The target is a YokE-like PH domain-containing protein from Mesoplasma.

Target sequence: MIFDLEKMLYLIVGSIDNEPWLLLLTDQRIIMIQKETEMGSFIQQYGLEEVNDLKLDSFGKIAALTFIFENKSLIKVDYLSLKQANEFGRLLVEAIENWTNKLDQFLV

Starting antibody Fv, with its heavy (HC) and light (LC) chains each numbered sequentially: VH: QVQLVQSGSELKKPGASVKVSCKASGYPFTKFAMHWVRQAPGQGLEWMGWIDTKTGEPTYADDFKGRFVFSLDTSVSTAYLQISSLKAEDTAVYYCARSTGLETIIAYWGQGTLVTVSS VL: DIVMTQSPLSLPVTPGEPASISCKSSQSLKDEDGDSQYLAWYLQKPGQSPQLLIYWVMTRRSGVPDRFSGSGSGTDFTLKISRVEAEDVGVYYCKQSYLGQAFGQGTKLEIK

Folding the sequences together gives this model.
């Protein structure tokens, strides 16, 4: 029996290249959504397996997250609350670990 | 679950070489970087460097450039540390350690391999 | 190379009392994006391999009791234990991964 439901874990709002973006963490991927432009909405998605590292920087209560992916691409998300950036990152670490454990169970 | 099982202790003479193995299991080996950490008797932890398990590219801390070589055999999910021209000061416990999903954060440690270099 | 200097090197504590361990870097862990959070804390209990307690200065690894907390920025970082328990005995290491990677020399926490 296979349960195919994706679970939403955390949602934050930040800035990429001075534009507002919604970042959604699930138990399978990271979904980045930019809404409300004259040219329409943009959606980018990255599987948890694509994440190599995450850099967290702070300036007071404001933080930046820099995602480092397998293909060496970087995405910097600015103007995050430090508390939310920490929680997003903590949940990402846990999600990556849980995802790899789940994969091992299916491959046995 | 995640396991890092290292080879047994070694007793060597100065000038010899040693190769420590670290067999990983319970996870996709090439998804997580492997670190090497030294602990001399009664001393603290020293980060020796790490190896990218996808590419095999090693990075060494400055004090470990030269006689220390990291390598992999991905077909058996094993990382290796080779030390050449052993000196008495190389006597230590050597740990392999795996990162979390974030490659600079060490989360899982092998049991350690004692290498004793004595004349 | 960034050198991490811990103090004190030995910390005897009465059970139930707080403990505080300092870690100072030889260079500021800052860049143009702000204070880098690439600072972690490890505990090595007697006869065991080290274990991760805290990463990103203040983020507890899953399963680590909330009596452990981390703080700091720039060059000055602190690990606090609000109430020390017997199981907390061991050597605590900070580790930076901002420029290269390096451990502090360790702080031995003992019950007096």
């Amino acid at each position: 029996m296979i349960f195919d439901l994706e679970k939403m874990l955390y949602l934050i709002v930040g800035s990429i290249d001075n534009e507002p973006w919604l970042l959604l963490l699930t138990d399978q991927r990271i979904i980045m959504i930019q809404k409300e432009t004259e040219m329409g909405s943009f959606i980018q998605q990255y599987g948890l397996e694509e994440v190599n590292d995450l850099k967290l920087d702070s300036f007071g209560k404001i933080a930046a997250l820099t995602f480092i992916f397998e293909n060496k691409s970087l995405i910097k998300v600015d103007y995050l609350s430090l508390k939310q950036a920490n929680e997003f990152g903590r949940l990402l670490v846990e999600a990556i670990e849980n995802w790899t454990n789940k994969l091992d169970q299916f491959l046995v | 679950q995640v396991q890092l099982v290292q080879s047994g202790s070694e007793l060597k003479k100065p000038g010899a070489s040693v190769k420590v193995s670290c067999k990983a299991s319970g996870y996709p080996f090439t998804k997580f970087a492997m670190h090497w950490v030294r602990q001399a008797p009664g001393q603290g932890l020293e980060w020796m460097g790490w190896i990218d398990t996808k590419t095999g590219e090693p990075t060494y801390a400055d004090d470990f450039k030269g006689r220390f070589v990291f390598s992999l055999d991905t077909s058996v999910s094993t990382a290796y540390l080779q030390i050449s021209s052993l000196k008495a000061e190389d006597t230590a416990v050597y740990y392999c350690a795996r990162s979390t999903g974030l490659e600079t954060i060490i989360a899982y440690w092998g049991q350690g391999t004692l290498v004793t270099v004595s004349s | 190379d960034i050198v991490m200097t811990q103090s004190p090197l030995s910390l005897p504590v009465t059970p139930g009392e707080p403990a505080s361990i300092s870690c100072k870097s030889s260079q500021s862990l800052k860049d143009e994006d702000g204070d880098s959070q690439y600072l972690a804390w490890y505990l090595q209990k007697p006869g065991q391999s080290p274990q991760l307690l805290i990463y990103w200065v203040m983020t507890r690894r899953s399963g680590v009791p909330d009596r452990f907390s981390g703080s700091g920025s720039g060059t000055d970082f602190t690990l606090k234990i609000s109430r020390v328990e017997a199981e907390d005995v061991g050597v605590y290491y900070c580790k930076q991964s901002y420029l290269g990677q390096a451990f502090g020399q360790g702080t031995k926490l003992e019950i007096k």

All structures and binding effects described here are predicted by computation, and none is measured.

The first mutant combines HC Thr104 to Tyr with LC Asp33 to Asn. In the parent sequence, the threonine hydrogen-bonds to target Asp53, while the aspartate forms a salt bridge with target Lys76 and lies near the like-charged Asp57. The predicted effect is unfavorable for binding. The tyrosine rests on Asp53 and bonds to the backbone of target Leu54, and the asparagine keeps a hydrogen bond to Lys76. Next door, HC Glu103 loses its backbone pairing with target Asn52. The bulky ring may displace that loop, though either mutation could be responsible.

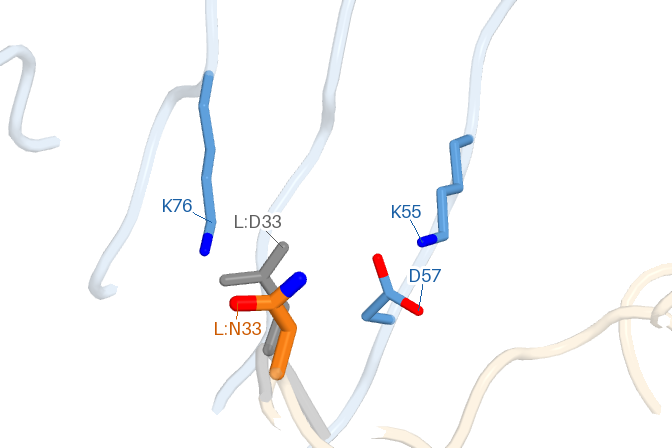
LC Asp33 to Asn beside target Lys55, Asp57 and Lys76, with the old side chain gray, the new one orange and the target's residues blue. Dashes in these pictures mark polar contacts in a single prediction; some don't hold up in repeat predictions, and the text doesn't count them.

HC Leu102 to Phe is paired with LC Asp35 to Glu. The leucine lies against target Asp53, Leu54 and Val93, and the aspartate pairs its backbone with target Ser58. Assuming the binder acquires both, the complex is expected to be about as stable as before. The phenylalanine reaches further, to target Gly89, Leu92 and Ile96, and the glutamate preserves the backbone pairing. HC Thr104 loses its hydrogen bond to Asp53, which may offset the added hydrophobic contact.

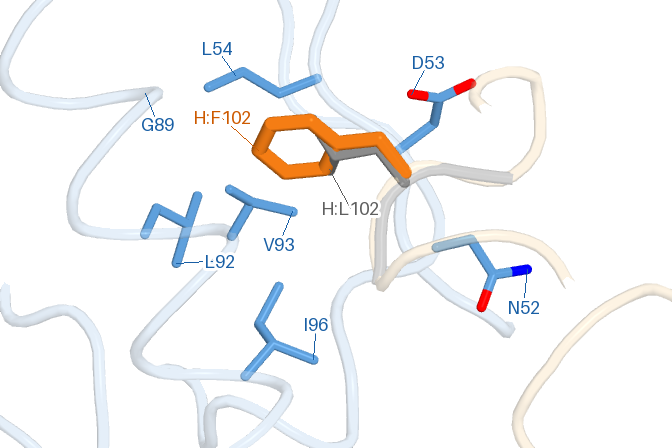
HC Leu102 to Phe among target Asp53, Leu54, Gly89, Leu92, Val93 and Ile96.

LC Gly34 to Asp changes a CDR-L1 residue that only grazes target Asp57 and Ser58. In this mutant, the modelled association is weaker than in the parent sequence. The aspartate meets target Phe59 and Asp57, placing one carboxylate beside another, and across the interface HC Glu103 loses its backbone pairing with target Asn52. Charge repulsion is a likely cause, perhaps compounded by the loss of glycine's flexibility.

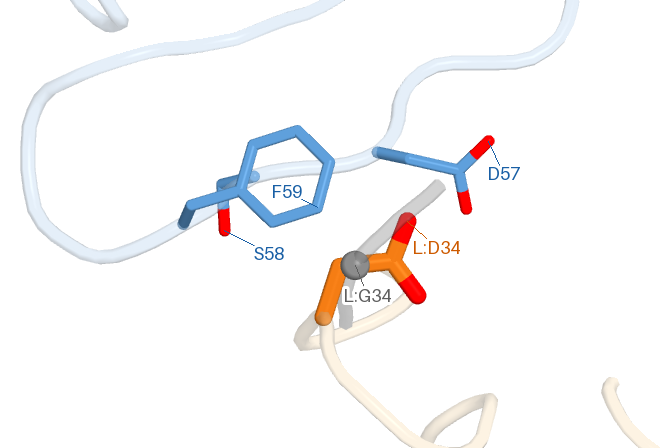
LC Gly34 to Asp near target Asp57, Ser58 and Phe59.

LC Tyr38 to Arg and LC Trp56 to Ile replace two aromatics. The tyrosine leans on target Lys55, and the tryptophan spans Leu54 and Leu56 on a target strand and Gly89 on a helix. Carrying both mutations, the computed complex appears far less stable than that of the parent sequence. The arginine gains a salt bridge to target Asp53, but the isoleucine hardly reaches the two leucines. The new charge pair apparently cannot make up for the lost aromatic packing, although the cost of each ring is unresolved.

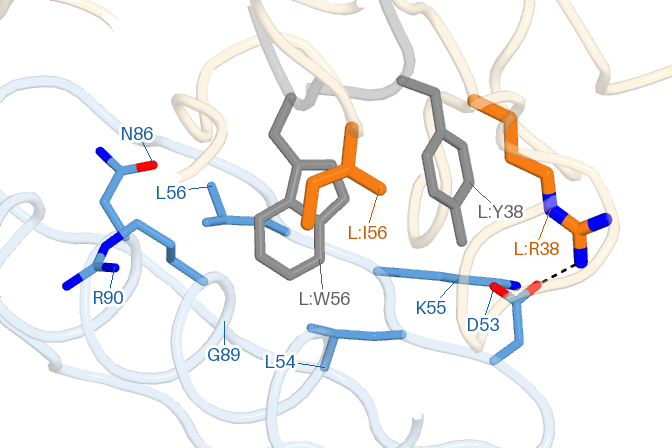
LC Tyr38 to Arg and LC Trp56 to Ile facing target Asp53, Leu54, Lys55, Leu56 and Gly89.

HC Arg98 to Asn and LC Asp33 to Glu alter two salt bridges, to target Glu97 and Lys76 respectively. When introduced together, they have little effect on predicted binding. The asparagine makes no lasting contact with the target, but LC Arg61 now pairs with Glu97. The longer glutamate keeps the bridge to Lys76 while approaching the like-charged target Asp78. Both target charges still have partners, which may explain the result.

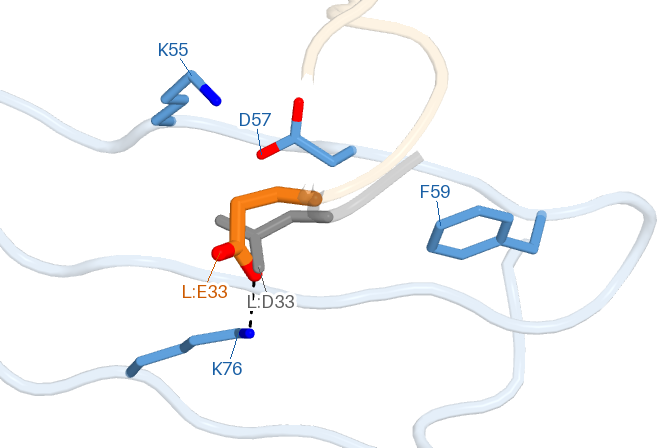
LC Asp33 to Glu with target Lys55, Asp57, Phe59 and Lys76.

HC Arg98 to Asn is then tested alone, again changing the partner of target Glu97. The computed call is that binding is essentially flat. Once more the asparagine has no steady contact and LC Arg61 takes over the salt bridge. The HC arginine therefore seems dispensable, at least when another positive side chain can reach Glu97.

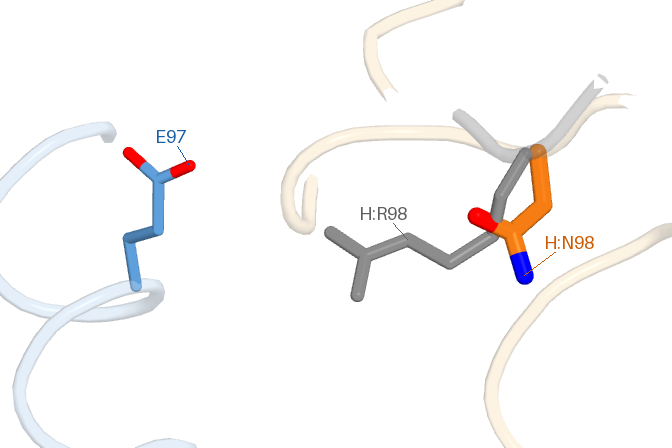
HC Arg98 to Asn opposite target Glu97.

LC Tyr55 to Trp changes a framework residue just before CDR-L2 that rests on target Val93. The predicted effect is favorable for binding, and this mutant becomes the parent sequence. The tryptophan keeps Val93 and extends to target Arg90, while the neighboring LC Trp56 adds contact with target Asn86. The larger ring probably covers the helix more fully, since an indole suits both a valine and the long stem of an arginine.

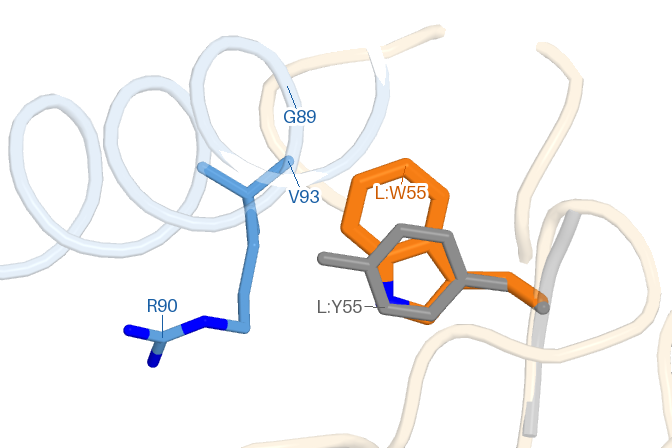
LC Tyr55 to Trp against target Gly89, Arg90 and Val93.

HC Thr100 to Ser trims a CDR-H3 residue that, in this parent, only brushes target Val93 and Glu97. With this mutation, the complex is expected to remain about as stable as before. The serine makes similarly faint contacts with those two and with target Ile96, so the threonine's methyl group seems to contribute little.

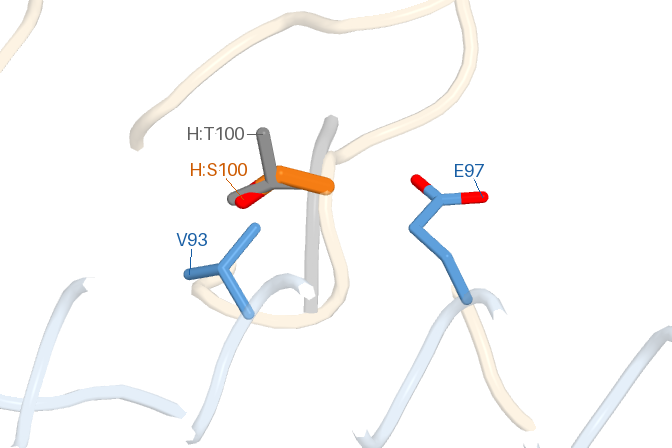
HC Thr100 to Ser near target Val93 and Glu97.

LC Asp33 to Glu returns on its own. Here the aspartate bridges to target Lys76, with the acidic Asp57 and Asp78 close by. In this mutant, the modelled association is about as strong as in the parent sequence. The glutamate retains both the salt bridge and the proximity to Asp57, so the extra length probably leaves attraction and repulsion in much the same balance.

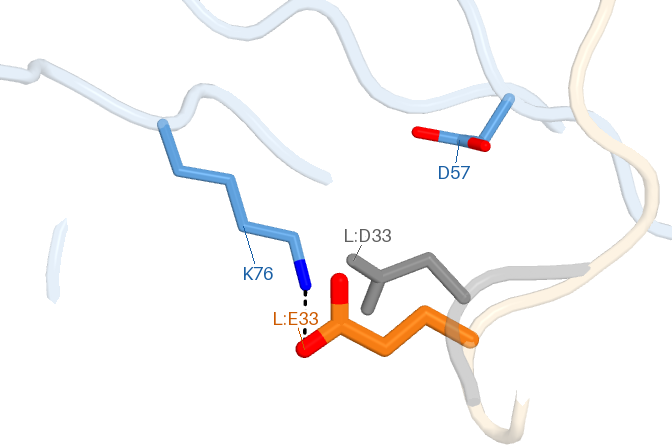
LC Asp33 to Glu beside target Asp57 and Lys76.

LC Asp33 to Gln comes with LC Ser62 to Asn. The aspartate is the partner of target Lys76, whereas the serine has no regular contact. Carrying this pair, the predicted complex appears about as stable as that of the parent sequence. The glutamine hydrogen-bonds to Lys76, and the asparagine to target Glu94. Removing the charge gives up a salt bridge but also relieves repulsion from nearby aspartates. These effects may cancel, or the new Glu94 bond may hide a small loss.

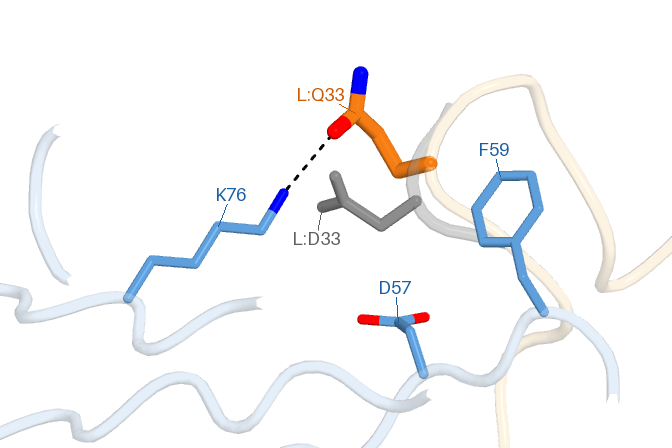
LC Asp33 to Gln with target Asp57, Phe59 and Lys76.

HC Glu103 to Gln and LC Gln37 to Arg act at opposite ends of the same stretch of target strand. The glutamate pairs its backbone with target Asn52 but sits close to the like-charged Asp53. The LC glutamine pairs its backbone with target Leu56 and hydrogen-bonds to Ser58. Introduced together, the mutations improve predicted binding, and both enter the parent sequence. The backbone pairings survive, the repulsion with Asp53 disappears, and the arginine lies along Leu56, Ser58 and Leu82 of the target. Charge relief and broader packing are both plausible causes.

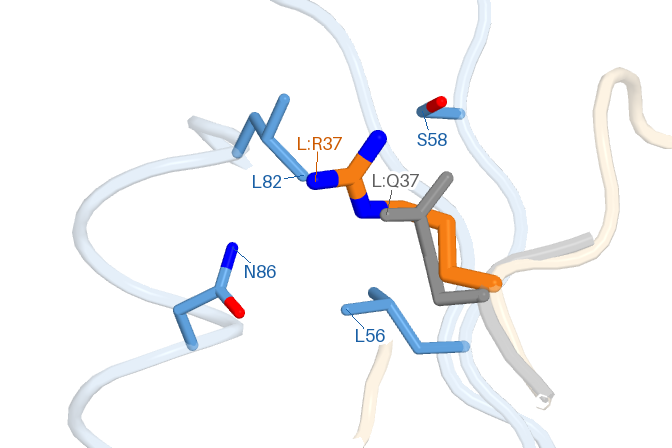
LC Gln37 to Arg alongside target Leu56, Ser58, Leu82 and Asn86.

HC Gln103 to Glu reverses one of those mutations, at the residue that rests on target Asn52 and pairs with its backbone. The computed call is that binding is down. The pairing persists, but the carboxylate is back beside target Asp53, and a regained hydrogen bond from HC Tyr108 to target Glu97 does not compensate. This isolates a benefit of the glutamine, most likely because it offers nearly the same shape without the charge.

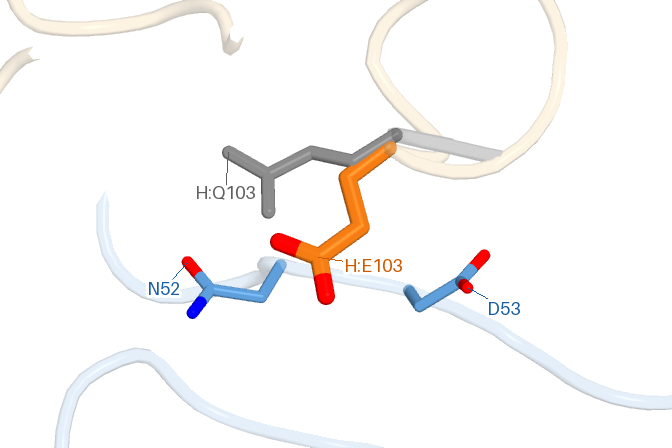
HC Gln103 to Glu next to target Asn52 and Asp53.

LC Arg37 to Met probes the other position, where the arginine touches target Leu56, Ser58 and Leu82. The predicted effect is roughly neutral for binding, and the arginine stays. Methionine keeps the backbone pairing and side-chain contact with Leu56 while dropping the other two. The Leu56 contacts, shared by all three residues tried here, seem to matter more than a positive charge.

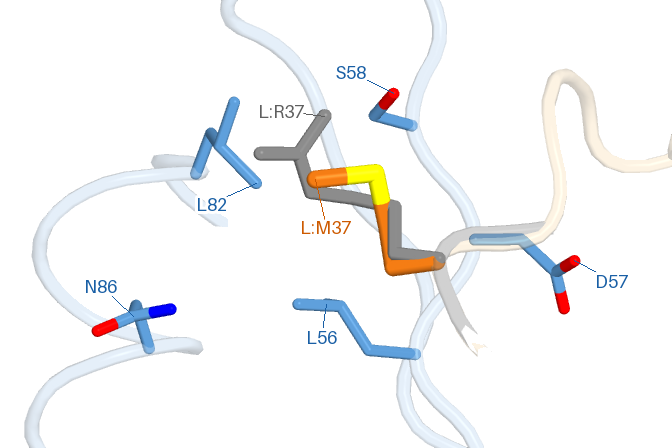
LC Arg37 to Met near target Leu56, Ser58 and Leu82.

HC Phe32 to Leu is combined with HC Tyr108 to Trp. The phenylalanine sits on target Thr100, and the tyrosine now only skims target Glu97. If the binder acquires both, the complex is expected to be less stable. The leucine scarcely reaches Thr100, and the tryptophan gets no better hold on Glu97. HC Lys31 and HC Thr100 also lose contact with the target. A looser fit against the helix is a plausible cause, but it cannot be assigned to one mutation.

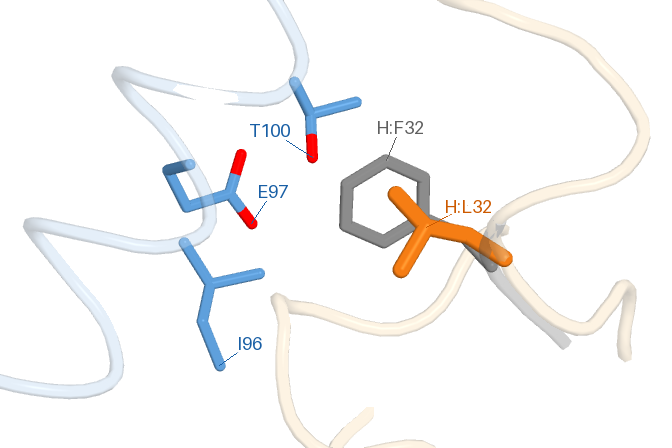
HC Phe32 to Leu facing target Ile96, Glu97 and Thr100.

LC Asp31 to Tyr accompanies LC Trp56 to Ser. The aspartate lies near the like-charged target Asp57, and the tryptophan contacts target Leu54, Leu56, Leu65, Asn86 and Gly89. In this mutant, the modelled association is far weaker than in the parent sequence. The tyrosine settles against Asp57 without repulsion, but the serine leaves the leucine patch largely uncovered. Both mutants lacking this tryptophan fare very poorly, which suggests that it is an anchor, though neither changes it alone.

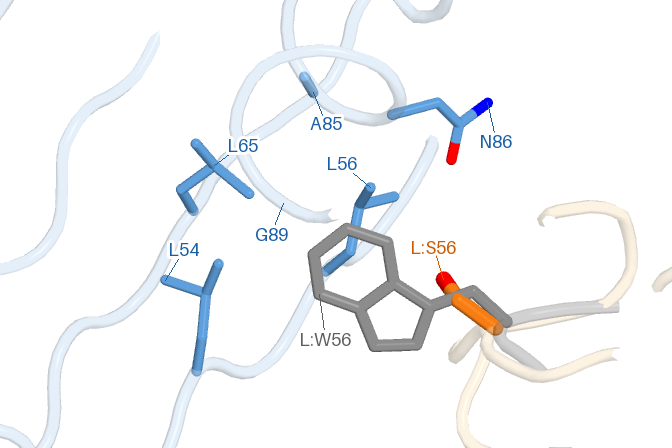
LC Trp56 to Ser opposite target Leu54, Leu56, Leu65, Asn86 and Gly89.

LC Met58 to Glu and LC Arg61 to Phe both fall in CDR-L2. The methionine makes only glancing contact with target Asn86, and the arginine has no steady partner in this parent. Carrying the two, the computed complex appears more stable than that of the parent sequence, and both are kept. The glutamate hydrogen-bonds to Asn86, and HC Thr104 gains a backbone hydrogen bond to target Asp53. The phenylalanine makes no lasting contact. A polar partner for Asn86 is the simplest explanation, but an indirect contribution from the phenylalanine remains possible.

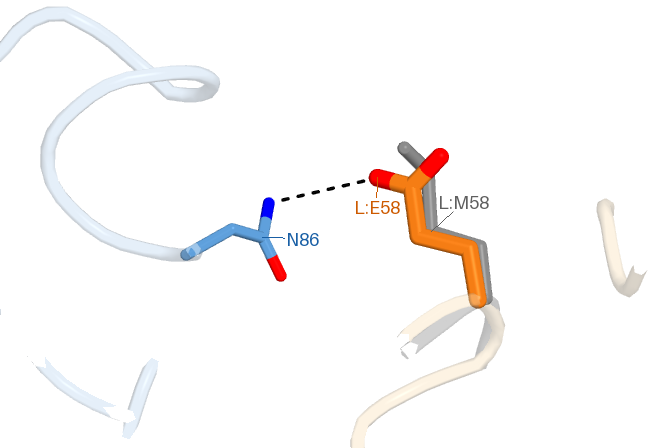
LC Met58 to Glu beside target Asn86.

That mutant is the best design overall, with a confidently modelled interface and far better predicted binding than the start. It carries HC Glu103 to Gln, LC Gln37 to Arg, LC Tyr55 to Trp, LC Met58 to Glu and LC Arg61 to Phe.

Final sequence: VH: QVQLVQSGSELKKPGASVKVSCKASGYPFTKFAMHWVRQAPGQGLEWMGWIDTKTGEPTYADDFKGRFVFSLDTSVSTAYLQISSLKAEDTAVYYCARSTGLQTIIAYWGQGTLVTVSS VL: DIVMTQSPLSLPVTPGEPASISCKSSQSLKDEDGDSRYLAWYLQKPGQSPQLLIWWVETRFSGVPDRFSGSGSGTDFTLKISRVEAEDVGVYYCKQSYLGQAFGQGTKLEIK

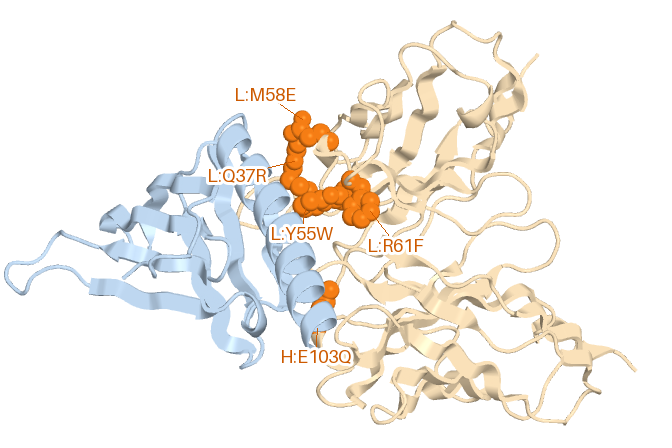
The whole final complex, with the target pale blue, the binder pale orange and the side chains that differ from the start as orange spheres.

Against this target, the predictions favor a binder that covers the hydrophobic surface between strand and helix and pairs with the strand's backbone. They favor tryptophan at LC 56, over target Leu54, Leu56, Leu65 and Gly89, and at LC 55, over target Arg90 and Val93. HC 102 accepts leucine or, apparently, phenylalanine against Leu54 and Val93. HC 103, LC 37 and LC 35 supply backbone hydrogen bonds to target Asn52, Leu56 and Ser58. HC 103 does better as a neutral amide than as an acid, while LC 37 takes arginine or methionine.

Around this core, the best model has threonine at HC 104 for target Asp53, and polar partners for target Asn86 in LC Glu58 and LC Thr59. HC 98, HC 100 and LC 33 tolerate some substitution and yield no predicted gain. The predictions argue against placing acids at HC 103 or LC 34, beside target Asp53 and Asp57. With less certainty, they disfavor a bulky ring at HC 104 and replacing HC Phe32 or LC Tyr38. The largest predicted losses come in mutants that shrink LC Trp56.